The binder, a nanobody, covers a mixed surface of helices and strands on an antibiotic biosynthesis monooxygenase domain protein from an unclassified Synechococcus. The site combines a cluster of aromatic side chains, a charged helix and a stretch of strand. All structures here are predicted, and each effect on binding is computed from them rather than measured.

Target: MSTCPSPPGPIAIEHLCFRVPPGGQAAFLEQDERVWGSALRRHPGFLGKEVWLDQEDPELVHLILRWASRADWKAFPSEQVEALDRQMRPFYVRLEQAKEYQLWQPGPSAGTGKQD

Starting nanobody: EVQLVESGGGLVQPGGSLRLSCAASGFSIEDYDMSWVRQAPGKGLEWIGTIYSNGYTSYNPSLKSLVTISRDNSKNTLYLQMNSLRAEDTATYYCAAKRAEIRHRPEKPMRYWGQGTTVTVSS

The predicted pose of the binder on its target:
């Protein structure tokens, strides 16, 4: 007997804003890839990560993570998160912001309209 | 039970120095951002500075030259060293703790406060 699949939820966006020590962006990013890279790639529903370097504050690093669903994101085990963060702590001062968004996508009929 | 207990306050002459302590129990301070805050009589709270769980410090710019925050994780104790004390430094001094924010989980509202220790700077 198979389970009835639920419709996939909307893609979830996790926005993390880290303050790093002066001059520490590269070291932070290298450690982030070493510590979090394989853990994220193994976790179901992880879709990718972008790094945005802040143009106004050189101590800020923005990580933008995409998840297949909010449920996949929230399923990351708490103990693993804390263990991985312990390896990250020497490389950042604080997490200044953590926000979530829903990715908006145009509907299937977008771009098929001819005229109104 | 979570507790923060400040000590080391008292009467000190202008120009003097004083070291305050904050002993923590019920949690490990190395996982917390630890802050000192003061309140002069009849005034609002004034942030002095914070030592983050990773050891980085940040200070109120107006107090930066007069204070140093440190900690001893093995004794679970936070310290505030104050130098060149003036009458306007008379206040009740509090320590506060907030669990360090980490990715992938919302920060829990786990801020704790001590009862304070009073410093009086008087001739």
């Amino acid at each position: 007997m198979s389970t009835c699949p639920s419709p996939p939820g909307p893609i979830a966006i996790e926005h993390l804003c880290f303050r790093v020590p002066p001059g520490g962006q590269a070291a932070f990013l290298e450690q982030d890839e070493r510590v979090w890279g394989s853990a994220l790639r193994r976790h179901p529903g992880f879709l990718g990560k972008e790094v945005w370097l802040d143009q106004e504050d050189p101590e800020l690093v923005h990580l933008i993570l995409r998840w297949a669903s909010r449920a996949d994101w929230k399923a990351f085990p708490s103990e693993q998160v804390e263990a991985l963060d312990r390896q990250m702590r020497p490389f950042y001062v604080r997490l200044e912001q953590a926000k979530e968004y829903q990715l908006w996508q145009p509907g299937p009929s977008a771009g098929t309209g001819k005229q109104d | 039970e979570v507790q923060l207990v400040e000590s080391g306050g008292g009467l000190v002459q202008p120009g003097g120095s004083l070291r305050l302590s904050c002993a923590a129990s019920g949690f490990s301070i190395e996982d917390y951002d630890m802050s000192w805050v003061r309140q002069a009589p009849g005034k609002g709270l004034e942030w002095i500075g914070t030592i983050y769980s990773n050891g980085y410090t940040s200070y109120n710019p107006s107090l930066k030259s007069l204070v140093t925050i440190s900690r001893d994780n093995s004794k679970n104790t936070l310290y505030l060293q104050m130098n060149s004390l003036r009458a306007e430094d008379t206040a009740t001094y509090y320590c506060a703790a907030k669990r360090a924010e980490i990715r992938h989980r919302p920060e829990k509202p786990m801020r704790y406060w001590g009862q304070g220790t009073t410093v009086t700077v008087s001739s």

Numbering is sequential along each chain, not by an antibody scheme. The binder's CDR3 reaches the aromatic cluster around target W36 and W73 and the helix carrying target E82 and D85, while CDR2 lies against target R89, V93 and R94. The starting design is the first running best.

## Trial 1: R103->Q

The predicted binding outlook for R103->Q is negative. In CDR3, R103 rests against target L16, F18 and W36 and forms a salt bridge with target D32. Glutamine is shorter and neutral, so it probably cannot serve both roles, although the variant gives no reliable pose to inspect. R103 stays.

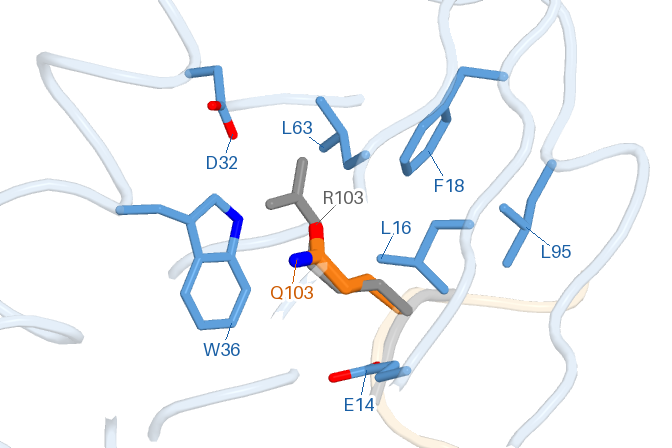
R103->Q, with the old side chain gray, the new one orange and target residues, including L16, F18, D32 and W36, blue. Here and below, any dashes link polar atoms that lie close in one sampled model; the text goes by what most predictions agree on, which may be fewer bonds.

## Trial 2: H104->Y

For binding to the target, H104->Y is predicted to be detrimental. H104, also in CDR3, hydrogen-bonds to target E14 and W73 and sits against W73 and V81. The tyrosine variant cannot be placed with confidence; its longer, rigid side chain may fit this space poorly. The running best is unchanged.

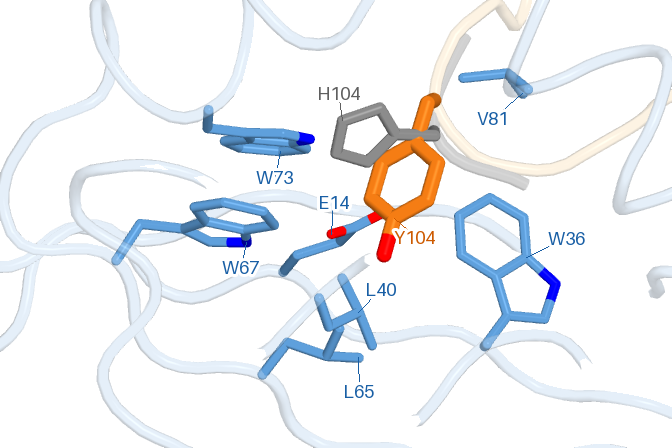
H104->Y among target E14, W36, W67, W73 and V81.

## Trial 3: E101->L

Variant E101->L, modelled against the target, shows a gain in affinity. The CDR3 glutamate only grazes target R89, Y92 and L95, whereas leucine settles against L95 and Q97 on the target strand. The likely benefit is that nonpolar packing replaces a charge with no firm partner. L101 is carried forward.

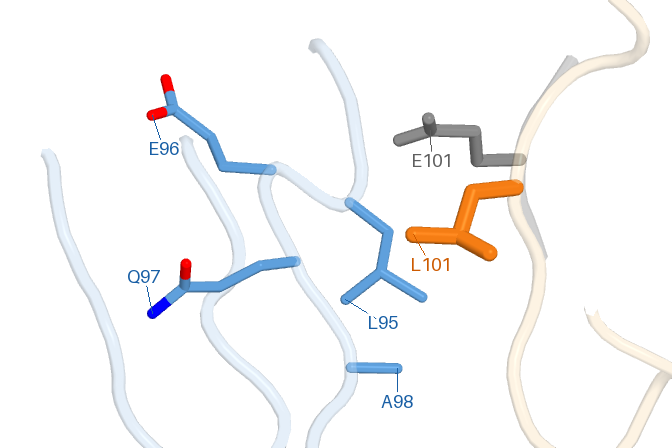
E101->L beside target L95, E96, Q97 and A98.

## Trial 4: R103->L

The computed outlook for R103->L is strongly negative, and no dependable pose emerges. Leucine is chemically suited to target L16, F18 and W36, but it lacks arginine's reach and cannot pair with target D32. Together with the glutamine result, this suggests that neither polarity nor hydrophobicity alone is enough here. The mutation is dropped.

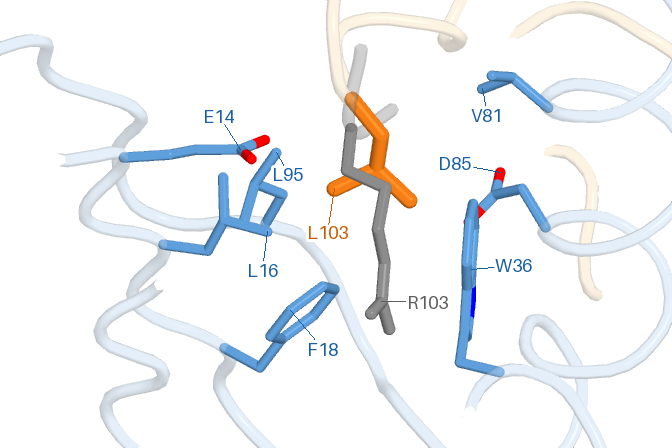
R103->L with target E14, L16, F18 and W36.

## Trial 5: L101->V and R105->H

For binding, the CDR3 pair L101->V and R105->H is predicted to be highly detrimental. In the running best, L101 lies on target L95 and Q97, and R105 only brushes target V81 and E82. Valine may be too short to reach the strand, and histidine gives up most of the positive charge near an acidic helix. The variant's placement is uncertain and the effects cannot be separated. Neither mutation is kept.

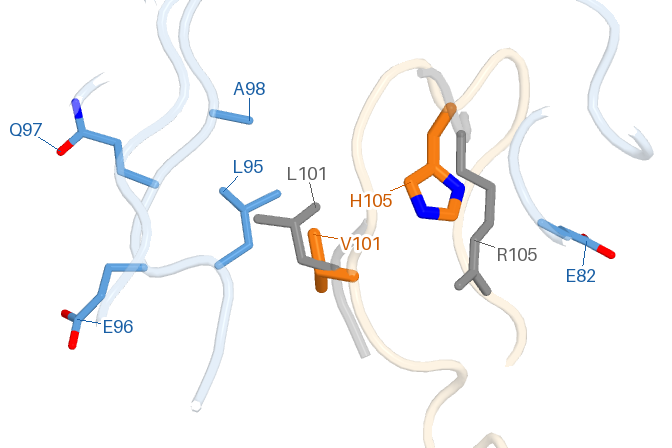
L101->V and R105->H with target E82, L95, Q97 and A98.

## Trial 6: H104->V

Variant H104->V shows a loss in predicted affinity. In the running best, H104 hydrogen-bonds to target E14 and W73 and also contacts target W36, W67 and V81. Short, branched valine cannot make those side-chain bonds and probably leaves the pocket underfilled, though the model is too uncertain to show this. The running best stands.

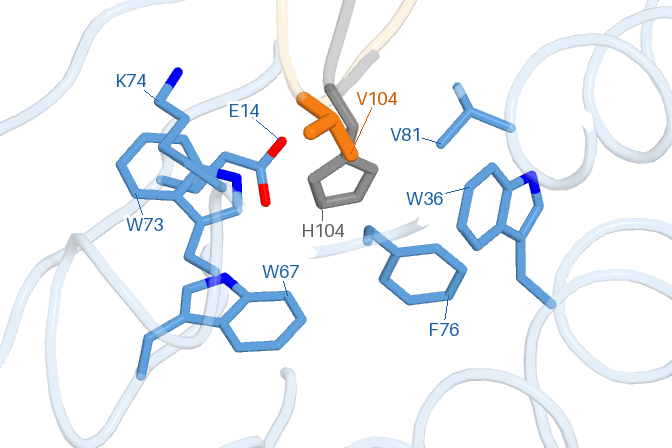
H104->V among target E14, W36, W67, W73, F76 and V81.

## Trial 7: H104->M and M110->K

With H104->M and M110->K together, the predicted binding outlook is positive. M104 gives up histidine's hydrogen bonds but nestles among target W36, W67, W73, V81 and now F76. Binder I102 loses its contact with target E82. Position 110, further along CDR3, has no persistent target contact as either residue.

A flexible, nonpolar chain may follow the aromatic walls better than tyrosine or valine can. That makes M104 the more plausible contributor, but no variant isolates it. Both mutations enter the running best.

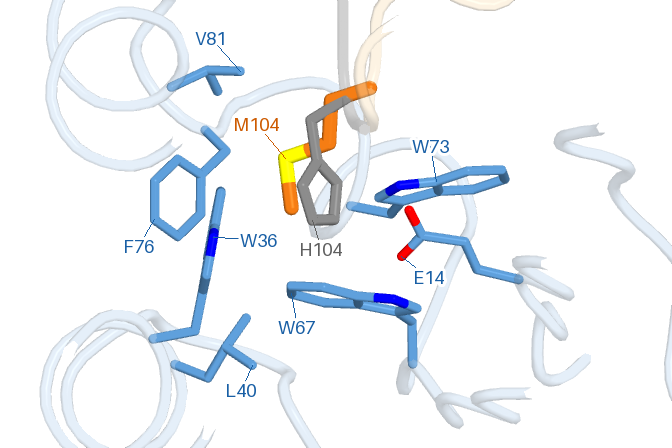
H104->M among target W36, W67, W73, F76 and V81.

## Trial 8: Y56->F and I102->L

For binding to the target, combining Y56->F with I102->L is computed to be detrimental. In CDR2, F56 keeps tyrosine's contacts with target P21 and V93 and adds P90 and Y92. In CDR3, L102 touches target D85 just as isoleucine does, and the binder's M104 backbone gains a hydrogen bond to target E14. These contacts do not explain the decline, and neither mutation can be singled out. Both are dropped.

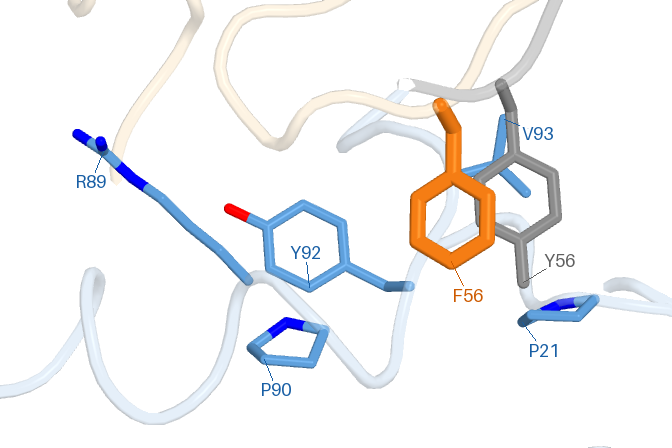
Y56->F near target P21, P90, Y92 and V93.

## Trial 9: N54->I

Variant N54->I, modelled against the target, shows a large loss in affinity. In CDR2, N54 leans on target R89 and V93 and hydrogen-bonds to the target backbone at Y92 and V93. The variant yields no trustworthy pose. Isoleucine's side chain cannot form such bonds, and its bulk may crowd the backbone. N54 stays in the running best.

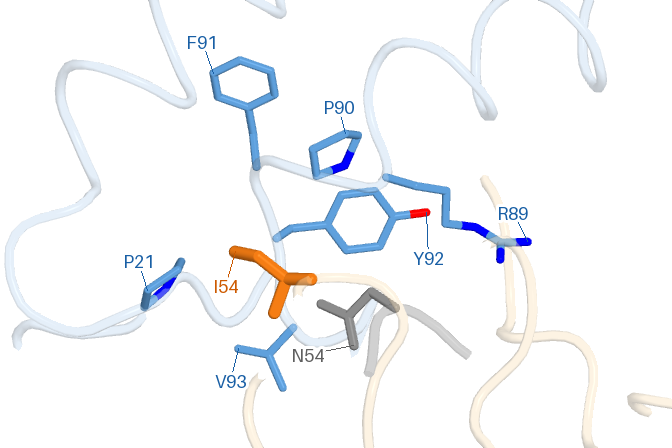
N54->I beside target R89, P90, Y92 and V93.

## Trial 10: Y56->W

The predicted outlook for Y56->W is roughly neutral. Tryptophan covers target P21 and V93 as tyrosine does, and adds a hydrogen bond to the backbone of target Y92. The site appears to accept a larger aromatic ring, but the added bond brings no clear advantage. Y56 is retained.

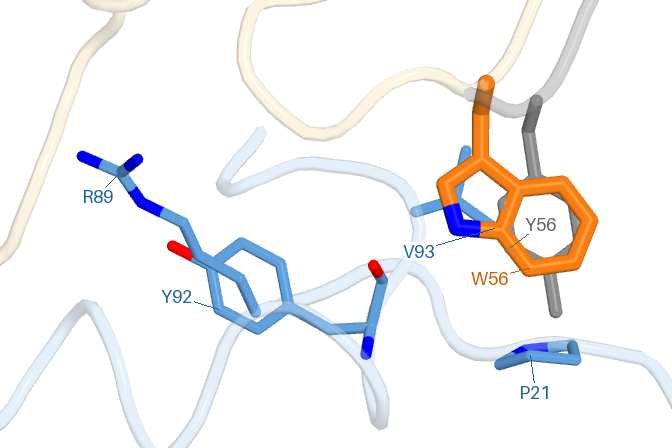
Y56->W near target P21, R89, Y92 and V93.

## Trial 11: R99->N

For binding, R99->N is expected to be detrimental. R99 in CDR3 forms a salt bridge with E82 on the target helix. Asparagine has neither the charge nor the length to replace it, which is the likely cause, although the variant's own contacts cannot be read reliably. The running best keeps R99.

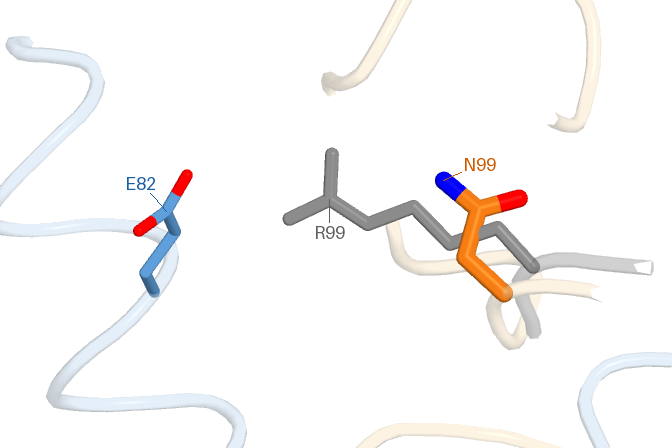
R99->N with target E82.

## Trial 12: N54->S

Variant N54->S shows a large gain in computed affinity. Serine keeps the contact with target V93 and the hydrogen bond to its backbone, while letting go of target R89 and Y92. Elsewhere, the backbone of binder E30 gains a hydrogen bond to target R89, binder L101 reaches target A98, and binder I102 regains target E82.

A smaller polar residue may let the loops seat more closely while still satisfying the target backbone, a reading that also fits the isoleucine result. S54 is carried forward.

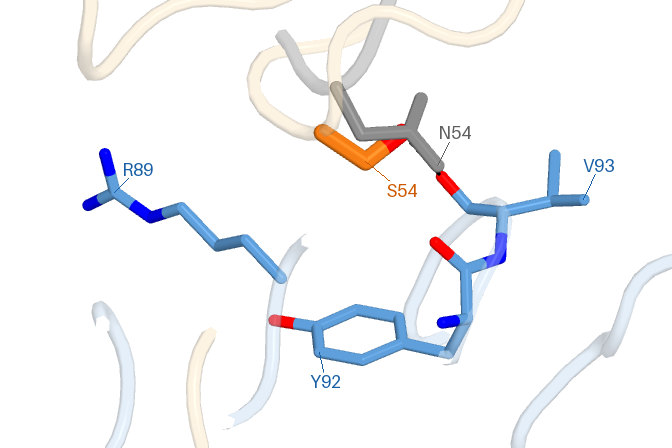
N54->S beside target R89, Y92 and V93.

## Trial 13: R103->W

The modelled binding outlook for R103->W is strongly negative. Tryptophan hydrogen-bonds to target E14 and packs broadly, against target E14, L16, W36, L40, L65, W67 and F76. However, the salt bridge to target D32 and the contact with target F18 disappear. Glutamine, leucine and tryptophan all remove the positive charge, suggesting that it matters more than added packing. R103 stays.

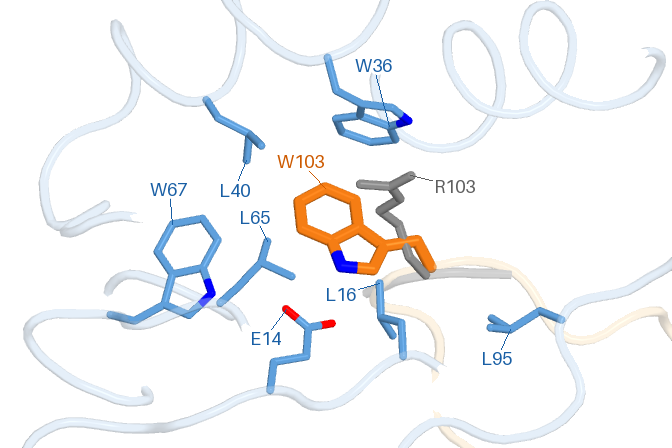
R103->W among target E14, L16, W36, L40, L65 and W67.

## Trial 14: I102->R

For binding to the target, I102->R is predicted to be detrimental. Isoleucine rests against target E82 and D85, and arginine forms salt bridges with both. It also brings its positive charge close to target R89, while binder D31 ends up near the similarly negative target E82. These repulsions may outweigh the new pairings. The mutation is not kept.

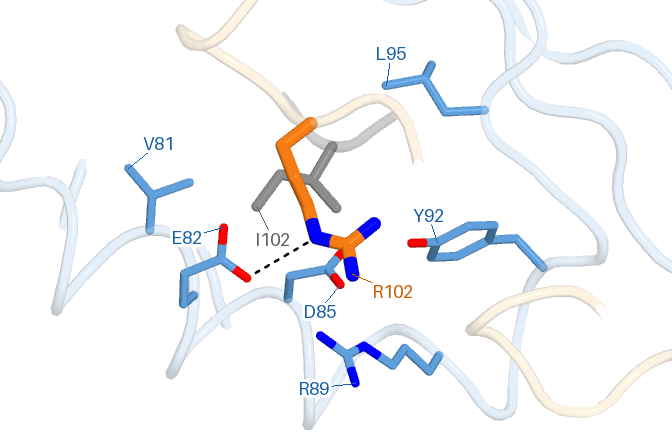
I102->R near target V81, E82, D85 and R89.

## Trial 15: I102->H

Variant I102->H, modelled against the target, shows a large loss in affinity. Isoleucine's packing on target E82 and D85 gives way to glancing contact with target D85 and L95. The binder backbone gains a hydrogen bond from M104 to target K74 but loses the one from E30 to target R89. A flat, polar ring seems to fit this helix less well than isoleucine, which remains.

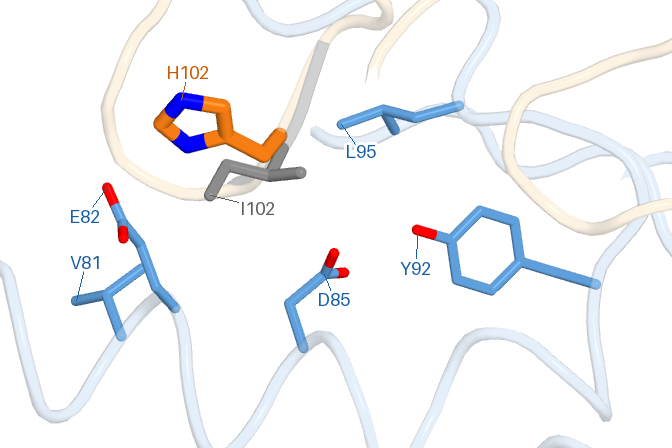
I102->H near target V81, E82, D85 and L95.

## Trial 16: Y52->E

The predicted outlook for Y52->E is strongly negative. In CDR2, Y52 lies across target V93 and R94 and hydrogen-bonds to R94. Glutamate still touches R94 and forms a salt bridge with it, but leaves V93, and binder Y56 loses contact with target Y92. The charge pair apparently cannot replace the ring's broad packing. Y52 is retained.

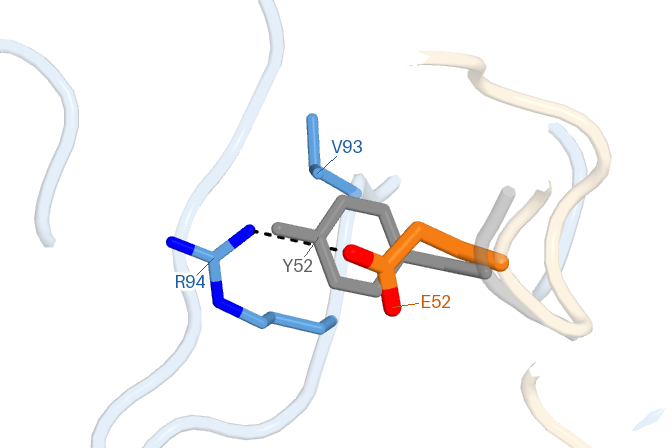
Y52->E beside target V93 and R94.

## The overall best design

The best design is the variant from trial 12, which carries N54->S, E101->L, H104->M and M110->K. Its predicted binding is far better than that of the start, and its interface is modelled with confidence.

Final nanobody: EVQLVESGGGLVQPGGSLRLSCAASGFSIEDYDMSWVRQAPGKGLEWIGTIYSSGYTSYNPSLKSLVTISRDNSKNTLYLQMNSLRAEDTATYYCAAKRALIRMRPEKPKRYWGQGTTVTVSS

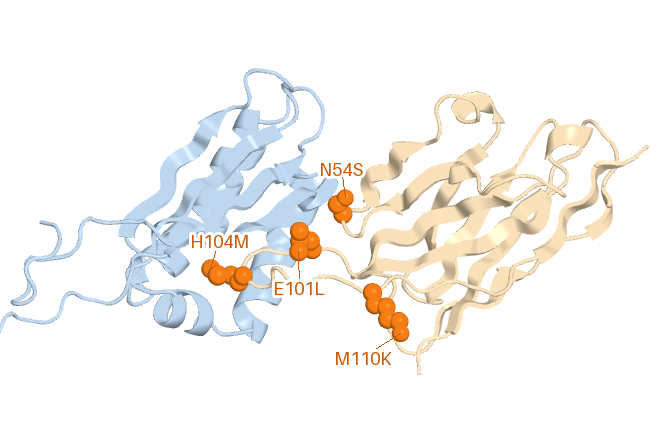
The whole final complex, with the target pale blue, the binder pale orange and the side chains that differ from the start as orange spheres.

## What this target wants from a binder

At the aromatic cluster, the predictions favor arginine at binder position 103, lying along target L16, F18 and W36 and pairing with D32. Beside it they favor flexible, nonpolar methionine at 104, though it is tested only alongside K110. Leucine at binder 101 suits the target strand at L95, Q97 and A98.

Along the target's charged helix, the favored arrangement has binder I102 packed against E82 and D85 and binder R99 paired with E82. In CDR1, E30 forms a salt bridge with target R89, and D31 with target R86 and R89, but neither is varied. In CDR2, the models prefer small, polar serine at 54 against the target backbone, flanked by tyrosine at 52 and tyrosine or tryptophan at 56.

The predictions argue against removing the binder's charge at 99 or 103, against tyrosine or valine at 104, and against a bulky hydrophobic residue at 54. They also disfavor trading good packing at 52 or 102 for a charged or polar side chain, even when a new salt bridge forms.